# Designing an antibody Fv against a Sextaecvirus tail assembly protein

The target is a tail assembly protein from an unclassified Sextaecvirus, possibly just one domain of it. The site combines several helical segments with a loop rich in polar and charged residues.

Target sequence: MARKKQITIKLEDAQGEVKEYKAGKIMARTTRDAMKMYSQFEQVDEKGNPVLSEVEQIDLMIELVADSIFRREDEVTYDSILDGVESDKLTDVLQECIMNAMGISEEDVKEVEEGK

Starting Fv: VH: QVQLQESGPGLVKPSETLSLTCTVSGGSISSSLAFWGWIRQPPGKGLEWIGSIYHTGAAYYNPSLKSRVTISVDTSKNQFSLKMNSMTAADTAVYYCARADLYEDDDGNYYFRSYFPYWGQGTLVTVSS VL: QSALTQPPSVSGAPGQRVAISCTGSSADGESVFLIHWYQQLPRTAPKLLIYGINNRASGVPDRFSGSQSGTSASLVITGLQPEDEADYFCQSRILFSTELVFGTGTKVTVL

Folding the sequences together gives this model.
Amino acid sequence: MARKKQITIKLEDAQGEVKEYKAGKIMARTTRDAMKMYSQFEQVDEKGNPVLSEVEQIDLMIELVADSIFRREDEVTYDSILDGVESDKLTDVLQECIMNAMGISEEDVKEVEEGK
Amino acid sequence: QVQLQESGPGLVKPSETLSLTCTVSGGSISSSLAFWGWIRQPPGKGLEWIGSIYHTGAAYYNPSLKSRVTISVDTSKNQFSLKMNSMTAADTAVYYCARADLYEDDDGNYYFRSYFPYWGQGTLVTVSS
Amino acid sequence: QSALTQPPSVSGAPGQRVAISCTGSSADGESVFLIHWYQQLPRTAPKLLIYGINNRASGVPDRFSGSQSGTSASLVITGLQPEDEADYFCQSRILFSTELVFGTGTKVTVL
């Protein structure tokens, strides 16, 4: 059986303690919504300018992580992510969660090769 | 089949301006489904993206080069061009033009795919006094 | 100022598996988007190999495959062939930006 990476997030609470949360099983809806979100980041207008601002893209990532990936963790919210992740690490933390939820791993690559 | 060909001087003196042109054949520079890019490679080293331009004139540049680079489109000649000011020996490189694709969905929205399936042959530019 | 970092070289015998890593620099927390890969034979232009993490460009053999976890990606060549001896570059877009970046490059040597 292929092993998927476990998706986790570490958040510092108001007392300065770091807690680690584990996402539950990733369902097809989460994977689909992540792919759709990333497509929107590539969208340009008819003049070739990006459609989404940086803030809009960051907010979509936080919402996907909080509301979809960690939907079963009541303490993982839009606000707890913004308050619990250091500013210079936020993008990397979000990107790791989202890329892992899309399920493109070394084992998935091997299965694709065998199927063709 | 889209083809790209770089042209311009092979030798540039320090402090002078480089001007290169990429001629597009087998397709139109005015395509709404293409971005046109310049990438360079110093001898024996890696690739560096310089900038990209859409047919409307919207252009994006490598922040480290932006102050001295201009990319432009000439639709009447089916060409796009690179101008780079204040050349130094560090700018000696093979210069490539390239095309990146856009995808258009059923609603007419455009998506920039940030990779280059089409490249020119490259032209060596040497900066020497 | 982040670059995509690759090992300078990897090698393998014909028929073996080699893997090339591509890691975004974590200086100042810059992230990269989806990773693409290019093959460059000596004195030729780069050729698109893999795009959007794991999609093979037209004409690319299925012994080439890609994967990505966060800002770290891998290109795998199974059944290594002598003609695979080349330089390989990863490439991405900086997340939230229009800036494109190339990896430092990896020479693959077939023993």
């Amino acid at each position: 059986m292929a092993r998927k990476k476990q998706i986790t997030i570490k958040l510092e609470d108001a007392q300065g303690e770091v807690k680690e949360y584990k996402a539950g099983k990733i369902m097809a809806r989460t994977t689909r919504d992540a792919m759709k979100m990333y497509s929107q980041f590539e969208q340009v207008d008819e003049k070739g300018n990006p459609v989404l601002s940086e803030v809009e893209q960051i907010d979509l990532m936080i919402e996907l992580v909080a509301d979809s990936i960690f939907r079963r963790e009541d303490e993982v919210t839009y606000d707890s992510i913004l308050d619990g992740v250091e500013s210079d690490k936020l993008t990397d933390v979000l990107q790791e969660c989202i890329m892992n939820a899309m399920g493109i791993s070394e084992e998935d690559v091997k299965e694709v090769e065998e199927g063709k | 089949q889209v083809q790209l060909q770089e042209s311009g001087p092979g030798l540039v003196k320090p402090s002078e301006t480089l001007s290169l042109t990429c001629t597009v054949s087998g397709g139109s520079i005015s395509s709404s489904l293409a971005f046109w890019g310049w990438i360079r490679q110093p001898p024996g080293k890696g690739l560096e993206w310089i900038g990209s331009i859409y047919h409307t004139g919207a252009a994006y540049y490598n922040p480290s080069l932006k102050s001295r680079v201009t990319i432009s489109v000439d639709t009447s000649k089916n060409q796009f061009s690179l101008k780079m000011n204040s050349m130094t020996a560090a700018d000696t490189a093979v210069y490539y033009c390239a095309r990146a694709d856009l995808y258009e969905d059923d609603d007419g929205n455009y998506y920039f795919r940030s990779y280059f399936p089409y490249w020119g042959q490259g032209t060596l530019v040497t900066v020497s006094s | 100022q982040s670059a995509l970092t690759q090992p300078p070289s990897v090698s393998g015998a014909p028929g073996q598996r080699v893997a090339i890593s591509c890691t975004g620099s974590s200086a100042d927390g810059e992230s990269v988007f989806l990773i693409h890969w290019y093959q460059q034979l000596p004195r030729t232009a780069p050729k698109l190999l893999i795009y959007g993490i794991n999609n093979r460009a037209s004409g690319v053999p299925d012994r080439f495959s890609g994967s990505q976890s966060g800002t770290s990606a891998s290109l795998v060549i199974t059944g290594l062939q002598p003609e695979d001896e080349a330089d390989y570059f990863c490439q991405s877009r900086i997340l939230f930006s229009t800036e494109l970046v190339f990896g430092t490059g990896t020479k693959v040597t077939v023993l």

All structures and binding effects here come from computation rather than measurement. Numbering runs sequentially along each chain, without an antibody scheme. Binder residues are marked heavy or light, and unmarked residues are the target's. Each step mutates the template, the best design so far, and is compared with it.

## 1. Heavy 110 and 112, light 31

The mutations are heavy Tyr110 to Lys, heavy Phe112 to Tyr and light Ser31 to Asp. The heavy residues make backbone hydrogen bonds with Val44 and Glu42 respectively, while the serine touches Thr91 and hydrogen-bonds to Asp92.

Predicted affinity is higher, and this becomes the template. Both backbone bonds survive, and the lysine adds a salt bridge to Glu46. The aspartate gains contact with Gln95 but sits near the like-charged Asp92. The salt bridge may help, though no mutation is tested alone.

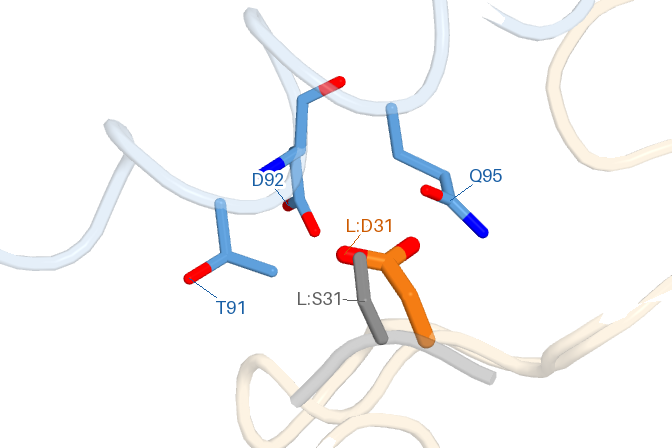
Light Ser31 (gray) to Asp (orange), with target residues Thr91, Asp92 and Gln95 in blue. Each close-up shows one of several predicted models, with close polar atoms joined by dashes; only those that persist from model to model count as bonds in the text.

## 2. Heavy 54 and 56, light 33

This step combines heavy Tyr54 to Gly, heavy Thr56 to Asn and light Phe33 to Tyr. The tyrosine lies against Lys47 and Gly48, the threonine bonds to the Lys47 backbone, and the phenylalanine contacts Tyr38, Phe41 and Glu42.

The variant has lower predicted affinity and is dropped. Glycine leaves the loop uncovered, a plausible cost. The asparagine bonds to the Glu46 backbone instead, and the new tyrosine trades Tyr38 and Glu42 for a hydrogen bond to Gln57.

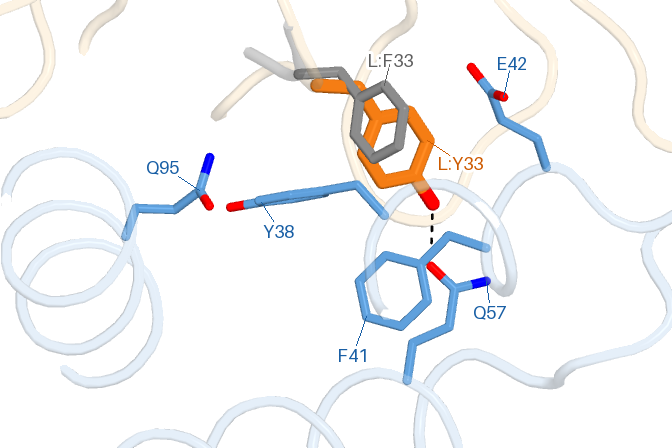
Light Phe33 to Tyr, with Tyr38, Phe41, Glu42 and Gln57.

## 3. Heavy 56 and 113, light 26

The mutations are heavy Thr56 to Trp, heavy Arg113 to His and light Ser26 to Asn. The threonine holds Lys47, the arginine forms a salt bridge with Glu42, and the serine grazes Asp92.

Predicted affinity is much lower, so the template stays. Histidine loses the salt bridge, while asparagine changes little. Tryptophan keeps the Lys47 contacts, but heavy Phe35 loses Gly48 and heavy Tyr54 loses Lys47, perhaps through crowding.

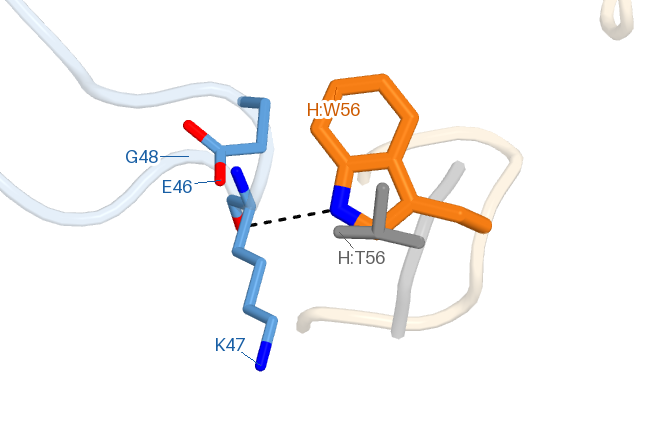
Heavy Thr56 to Trp, with Glu46, Lys47 and Gly48.

## 4. Heavy 113

The sole mutation is heavy Arg113 to Ile, at the residue paired with Glu42.

Isoleucine gives lower predicted affinity and is not kept. It makes no lasting target contact, which suggests that a long, positive side chain suits this spot.

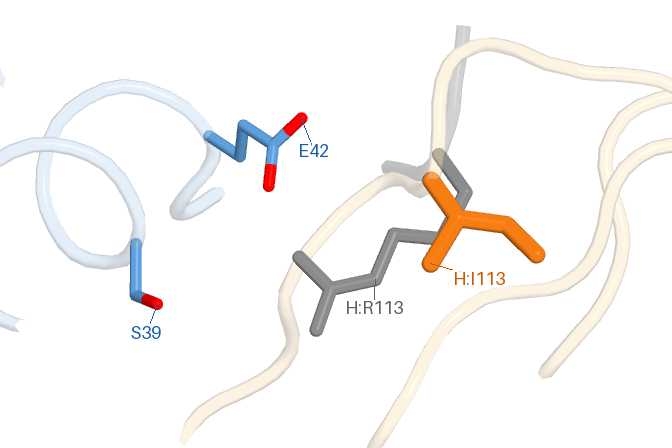
Heavy Arg113 to Ile, with Ser39 and Glu42.

## 5. Heavy 35 and 56, light 93

Here the mutations are heavy Phe35 to Leu, heavy Thr56 to Glu and light Arg93 to Gln. The original residues contact Gly48, Lys47 and the Phe41 backbone, respectively.

The template stands, as predicted affinity is lower. Leucine and glutamine lose touch with the target, glutamate only brushes Glu46 and Lys47, and heavy Arg113 loses its salt bridge. New loop contacts from heavy Ala58 apparently do not compensate.

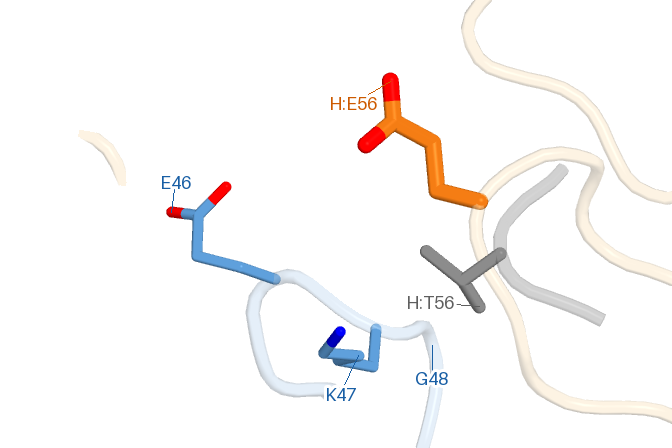
Heavy Thr56 to Glu, with Glu46, Lys47 and Gly48.

## 6. Heavy 54

The mutation is heavy Tyr54 to Asp, replacing the ring against Lys47 and Gly48.

Predicted affinity is far lower, and the variant is discarded. Aspartate makes no stable contact, and heavy Phe35 and heavy Thr56 also let go of the loop. The ring probably supports this whole patch, and a carboxylate may be unwelcome near Asp45 and Glu46.

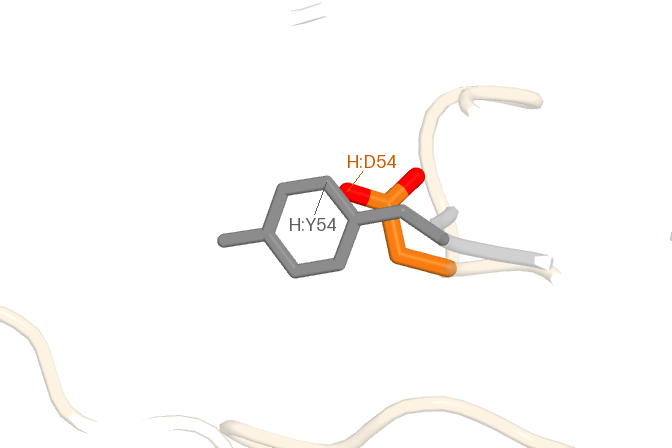
Heavy Tyr54 to Asp, with the old binder laid onto the new pose and no target residue close enough to draw.

## 7. Heavy 35 and 112, light 34

This step tries heavy Phe35 to Arg, heavy Tyr112 to Arg and light Leu34 to Ile. The phenylalanine touches Gly48, the tyrosine bonds backbone to backbone with Glu42, and the leucine rests on Met99.

Predicted affinity is about the same, so the template is retained. Heavy Arg112 keeps the backbone bond and, like light Arg93, gains a salt bridge to Glu42. The isoleucine meets Tyr38. However, heavy Arg35 has no steady partner, and heavy Tyr54 and heavy Thr56 lose Lys47. Gains and losses may cancel.

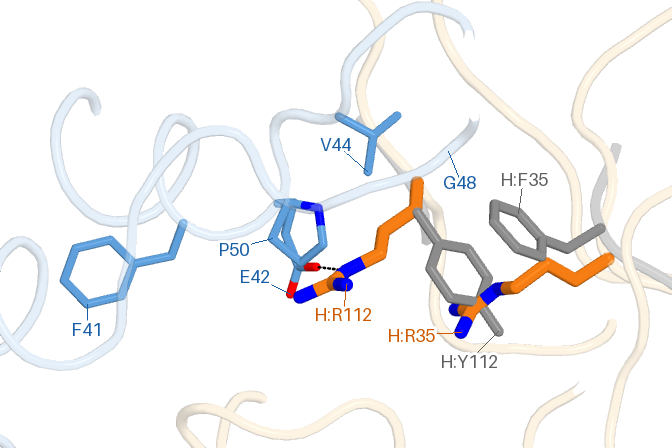
Heavy Tyr112 to Arg and heavy Phe35 to Arg, with Glu42, Val44 and Gly48.

## 8. Light 33

The single mutation is light Phe33 to Asn, where the ring contacts Tyr38, Phe41 and Glu42.

With higher predicted affinity, this variant becomes the template. Asparagine keeps only Tyr38, and the heavy Arg113 salt bridge disappears. Heavy Ala58, heavy Tyr60 and heavy Tyr111 gain Gly48, Pro50 and Gln40, respectively. Removing the ring may let the Fv settle differently, but the contacts do not clearly explain the gain.

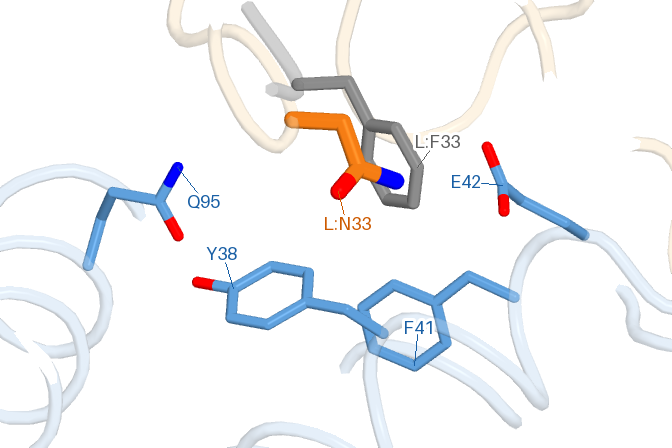
Light Phe33 to Asn, with Tyr38, Phe41 and Glu42.

## 9. Heavy 35, 54 and 111

The mutations are heavy Phe35 to Leu, heavy Tyr54 to Phe and heavy Tyr111 to Ile. The first touches Gly48, the second Lys47 and Gly48, and the third Ser39, Gln40 and Gln43.

Predicted affinity is lower, and none is carried forward. The new phenylalanine preserves the loop packing, and isoleucine trades Gln40 for Glu42. The leucine and heavy Ala58 both lose Gly48, though no single cause stands out.

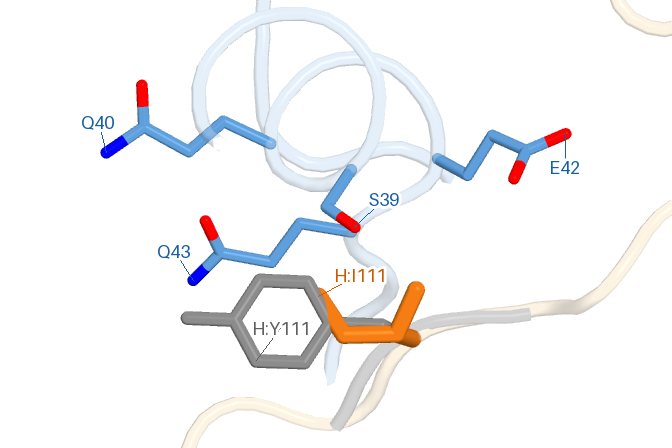
Heavy Tyr111 to Ile, with Ser39, Gln40, Glu42 and Gln43.

## 10. Heavy 109, light 33 and 98

This step combines heavy Asn109 to Leu, light Asn33 to Met and light Thr98 to Met. The heavy asparagine hydrogen-bonds to Gln43, the light one touches Tyr38, and the threonine barely reaches Pro50.

The result is higher predicted affinity and a new template. Leucine lies against Gln43 without the hydrogen bond, light Met33 spans Tyr38, Phe41 and Glu42, and light Met98 packs against Pro50. Flexible nonpolar side chains plausibly fit these surfaces better, but the credit cannot be divided.

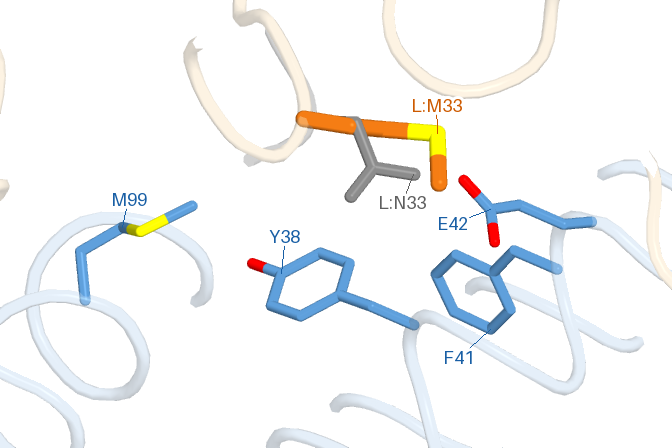
Light Asn33 to Met, with Tyr38, Phe41, Glu42 and Met99.

## 11. Heavy 35

The mutation is heavy Phe35 to Ile, at a ring that touches Gly48.

Predicted affinity is essentially unchanged, and the template stays. Isoleucine loses Gly48, so this contact seems dispensable and is unlikely to explain the earlier setbacks alone.

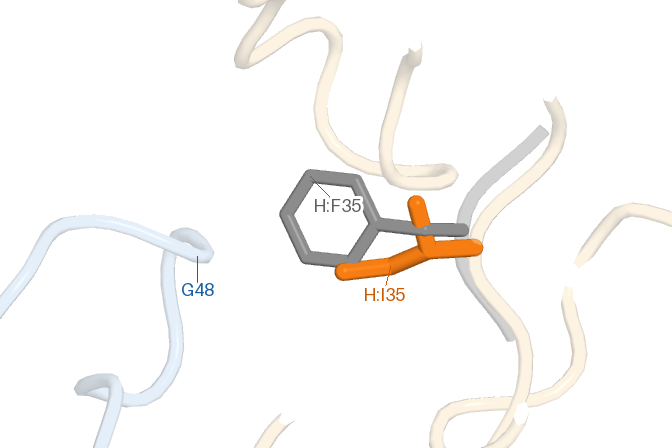
Heavy Phe35 to Ile, with Gly48.

## 12. Light 54

This step tests light Asn54 to Trp, where asparagine rests against Ile104.

There is no appreciable change in predicted affinity, so the mutation is not adopted. Tryptophan exchanges Ile104 for Met35, Met102 and Val109. Why this broader nonpolar contact brings no benefit is unclear.

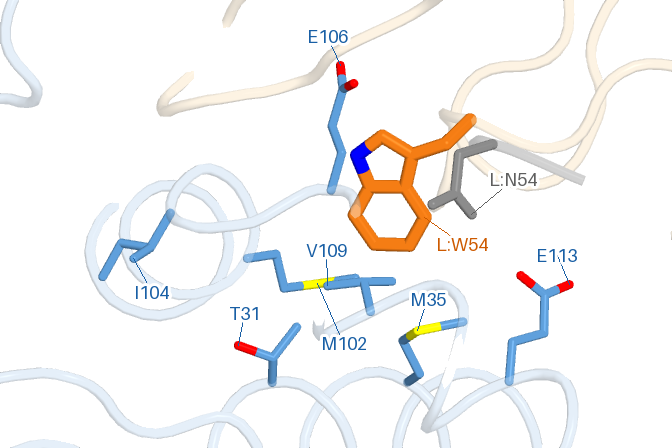
Light Asn54 to Trp, with Met35, Met102, Ile104 and Val109.

## 13. Heavy 60 and 112, light 96

The mutations are heavy Tyr60 to Lys, heavy Tyr112 to Phe and light Phe96 to Asp. Heavy Tyr60 hydrogen-bonds to Gly48 and Asn49, and heavy Tyr112 contacts Glu42 and Val44. The light phenylalanine sits among Glu54, Gln57, Ile58, Met61 and Thr91.

Predicted affinity is much lower, and the variant is set aside. The Fv adopts a different pose, with the lysine at Glu106, the new phenylalanine at Tyr38 and Phe41, and the aspartate at Lys36. Putting a carboxylate into a partly hydrophobic patch beside Glu54 may help dislodge it.

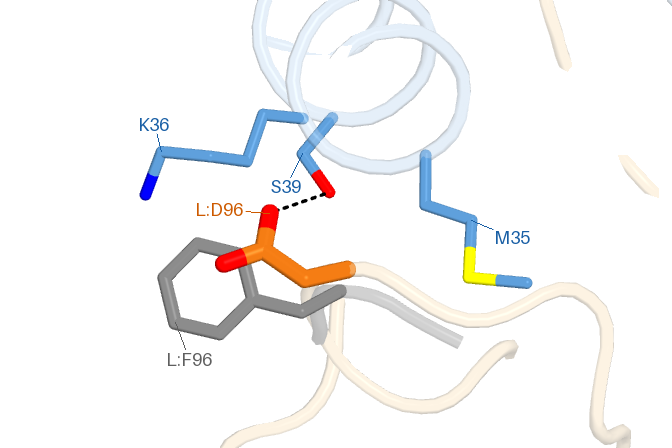
Light Phe96 to Asp, with the old binder laid onto the new pose, beside Met35, Lys36 and Ser39.

## 14. Heavy 102 and 113, light 95

Here the mutations are heavy Leu102 to Gln, heavy Arg113 to Lys and light Leu95 to Lys. The heavy leucine grazes Val44, the arginine again pairs with Glu42, and the light leucine contacts Phe41 and Met61.

The template holds, with predicted affinity far lower for the variant. Glutamine has no steady contact, and heavy Lys113 keeps the salt bridge. Light Lys95 leaves its hydrophobic partners for Gln95, the likeliest cost, although it is not isolated.

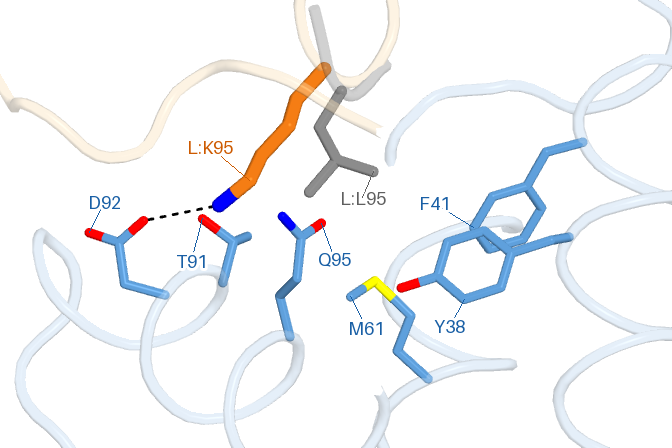
Light Leu95 to Lys, with Phe41, Met61 and Gln95.

## 15. Heavy 114

The mutation is heavy Ser114 to Lys, at a residue just touching Glu42.

Lysine leaves predicted affinity lower and is not kept. It forms no salt bridge, and heavy Ala58 loses Gly48. Merely placing a positive charge near Glu42 appears insufficient.

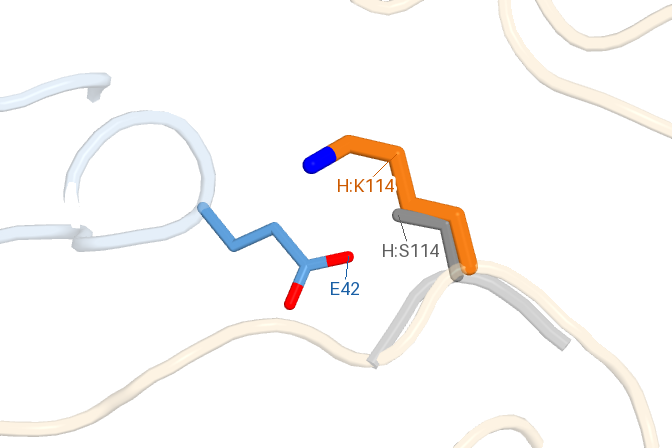
Heavy Ser114 to Lys, with Glu42.

## 16. Heavy 35 and 109, light 34

This step joins heavy Phe35 to Ile, heavy Leu109 to His and light Leu34 to Lys. The existing residues touch Gly48, Gln43 and Tyr38, respectively.

Predicted affinity is lower, so all three are dropped. Isoleucine again loses Gly48, histidine keeps Gln43, and lysine leaves Tyr38 and only skims Met99 and Met102. The heavy Arg113 salt bridge also goes. Since the isoleucine is neutral alone, the other mutations are the likelier causes.

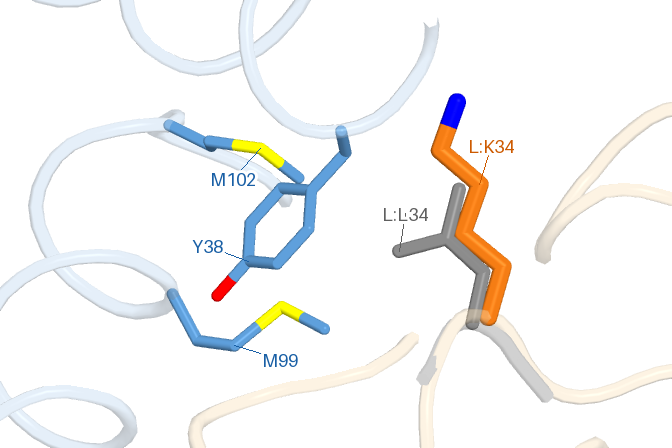
Light Leu34 to Lys, with Tyr38, Met99 and Met102.

## 17. Heavy 111, light 32 and 96

The mutations are heavy Tyr111 to His, light Val32 to Leu and light Phe96 to Arg. The tyrosine covers Ser39, Glu42 and Gln43, the valine's backbone bonds to Gln95, and the phenylalanine occupies the patch around Ile58 and Met61.

This variant has lower predicted affinity and is left behind. Histidine hydrogen-bonds to Ser39 but loses Glu42, and leucine keeps the backbone bond. Arginine gains a salt bridge to Glu54 and a hydrogen bond to Thr91 but loses Met61. The new polar bonds may not repay the lost packing.

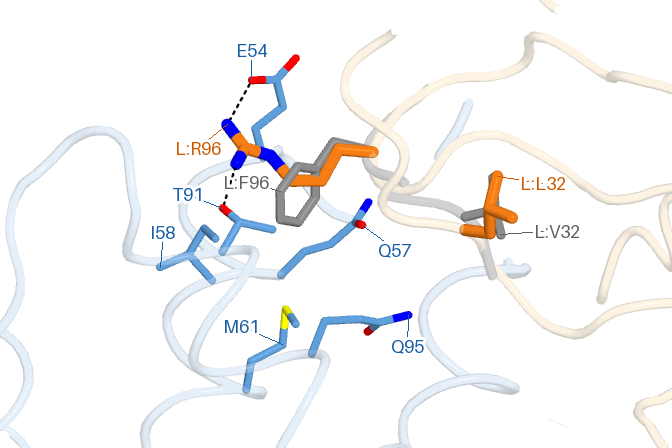
Light Phe96 to Arg and light Val32 to Leu, with Glu54, Ile58, Met61, Thr91 and Gln95.

## The best design

The best design comes from step 10. It carries heavy Leu109, Lys110 and Tyr112, and light Asp31, Met33 and Met98. Its predicted affinity is far higher than the starting Fv's, and its interface is modelled with confidence.

Final sequence: VH: QVQLQESGPGLVKPSETLSLTCTVSGGSISSSLAFWGWIRQPPGKGLEWIGSIYHTGAAYYNPSLKSRVTISVDTSKNQFSLKMNSMTAADTAVYYCARADLYEDDDGLKYYRSYFPYWGQGTLVTVSS VL: QSALTQPPSVSGAPGQRVAISCTGSSADGEDVMLIHWYQQLPRTAPKLLIYGINNRASGVPDRFSGSQSGTSASLVITGLQPEDEADYFCQSRILFSMELVFGTGTKVTVL

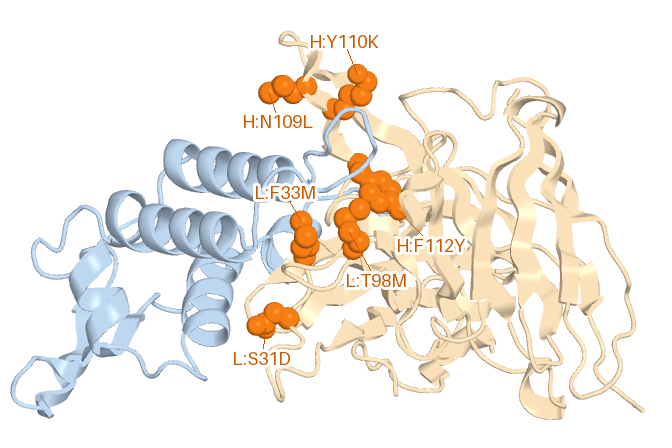
The final complex, with the target pale blue, the binder pale orange and side chains that differ from the start as orange spheres.

## What the target wants

The predictions favor a grip on both the loop and the helices. Single mutations support an aromatic ring at heavy 54, against Lys47 and Gly48, and a long positive side chain at heavy 113, facing Glu42. They also favor asparagine over phenylalanine at light 33, although the best design has methionine there.

Combined mutations give less certain guidance. They favor hydrophobic residues at light 95 and 96, against Phe41, Ile58 and Met61, and nonpolar packing from heavy 109 and light 34 and 98. The best model also has lysine at heavy 110 pairing with Glu46, threonine and tyrosine at heavy 56 and 60 hydrogen-bonding to the loop, and backbone bonds from heavy 110 and 112 to Val44 and Glu42.

Heavy 35 and light 54 each tolerate a substitution without benefit. The predictions argue against aspartate at heavy 54, isoleucine at heavy 113 and lysine at heavy 114, and more tentatively against charges at light 34, 95 and 96.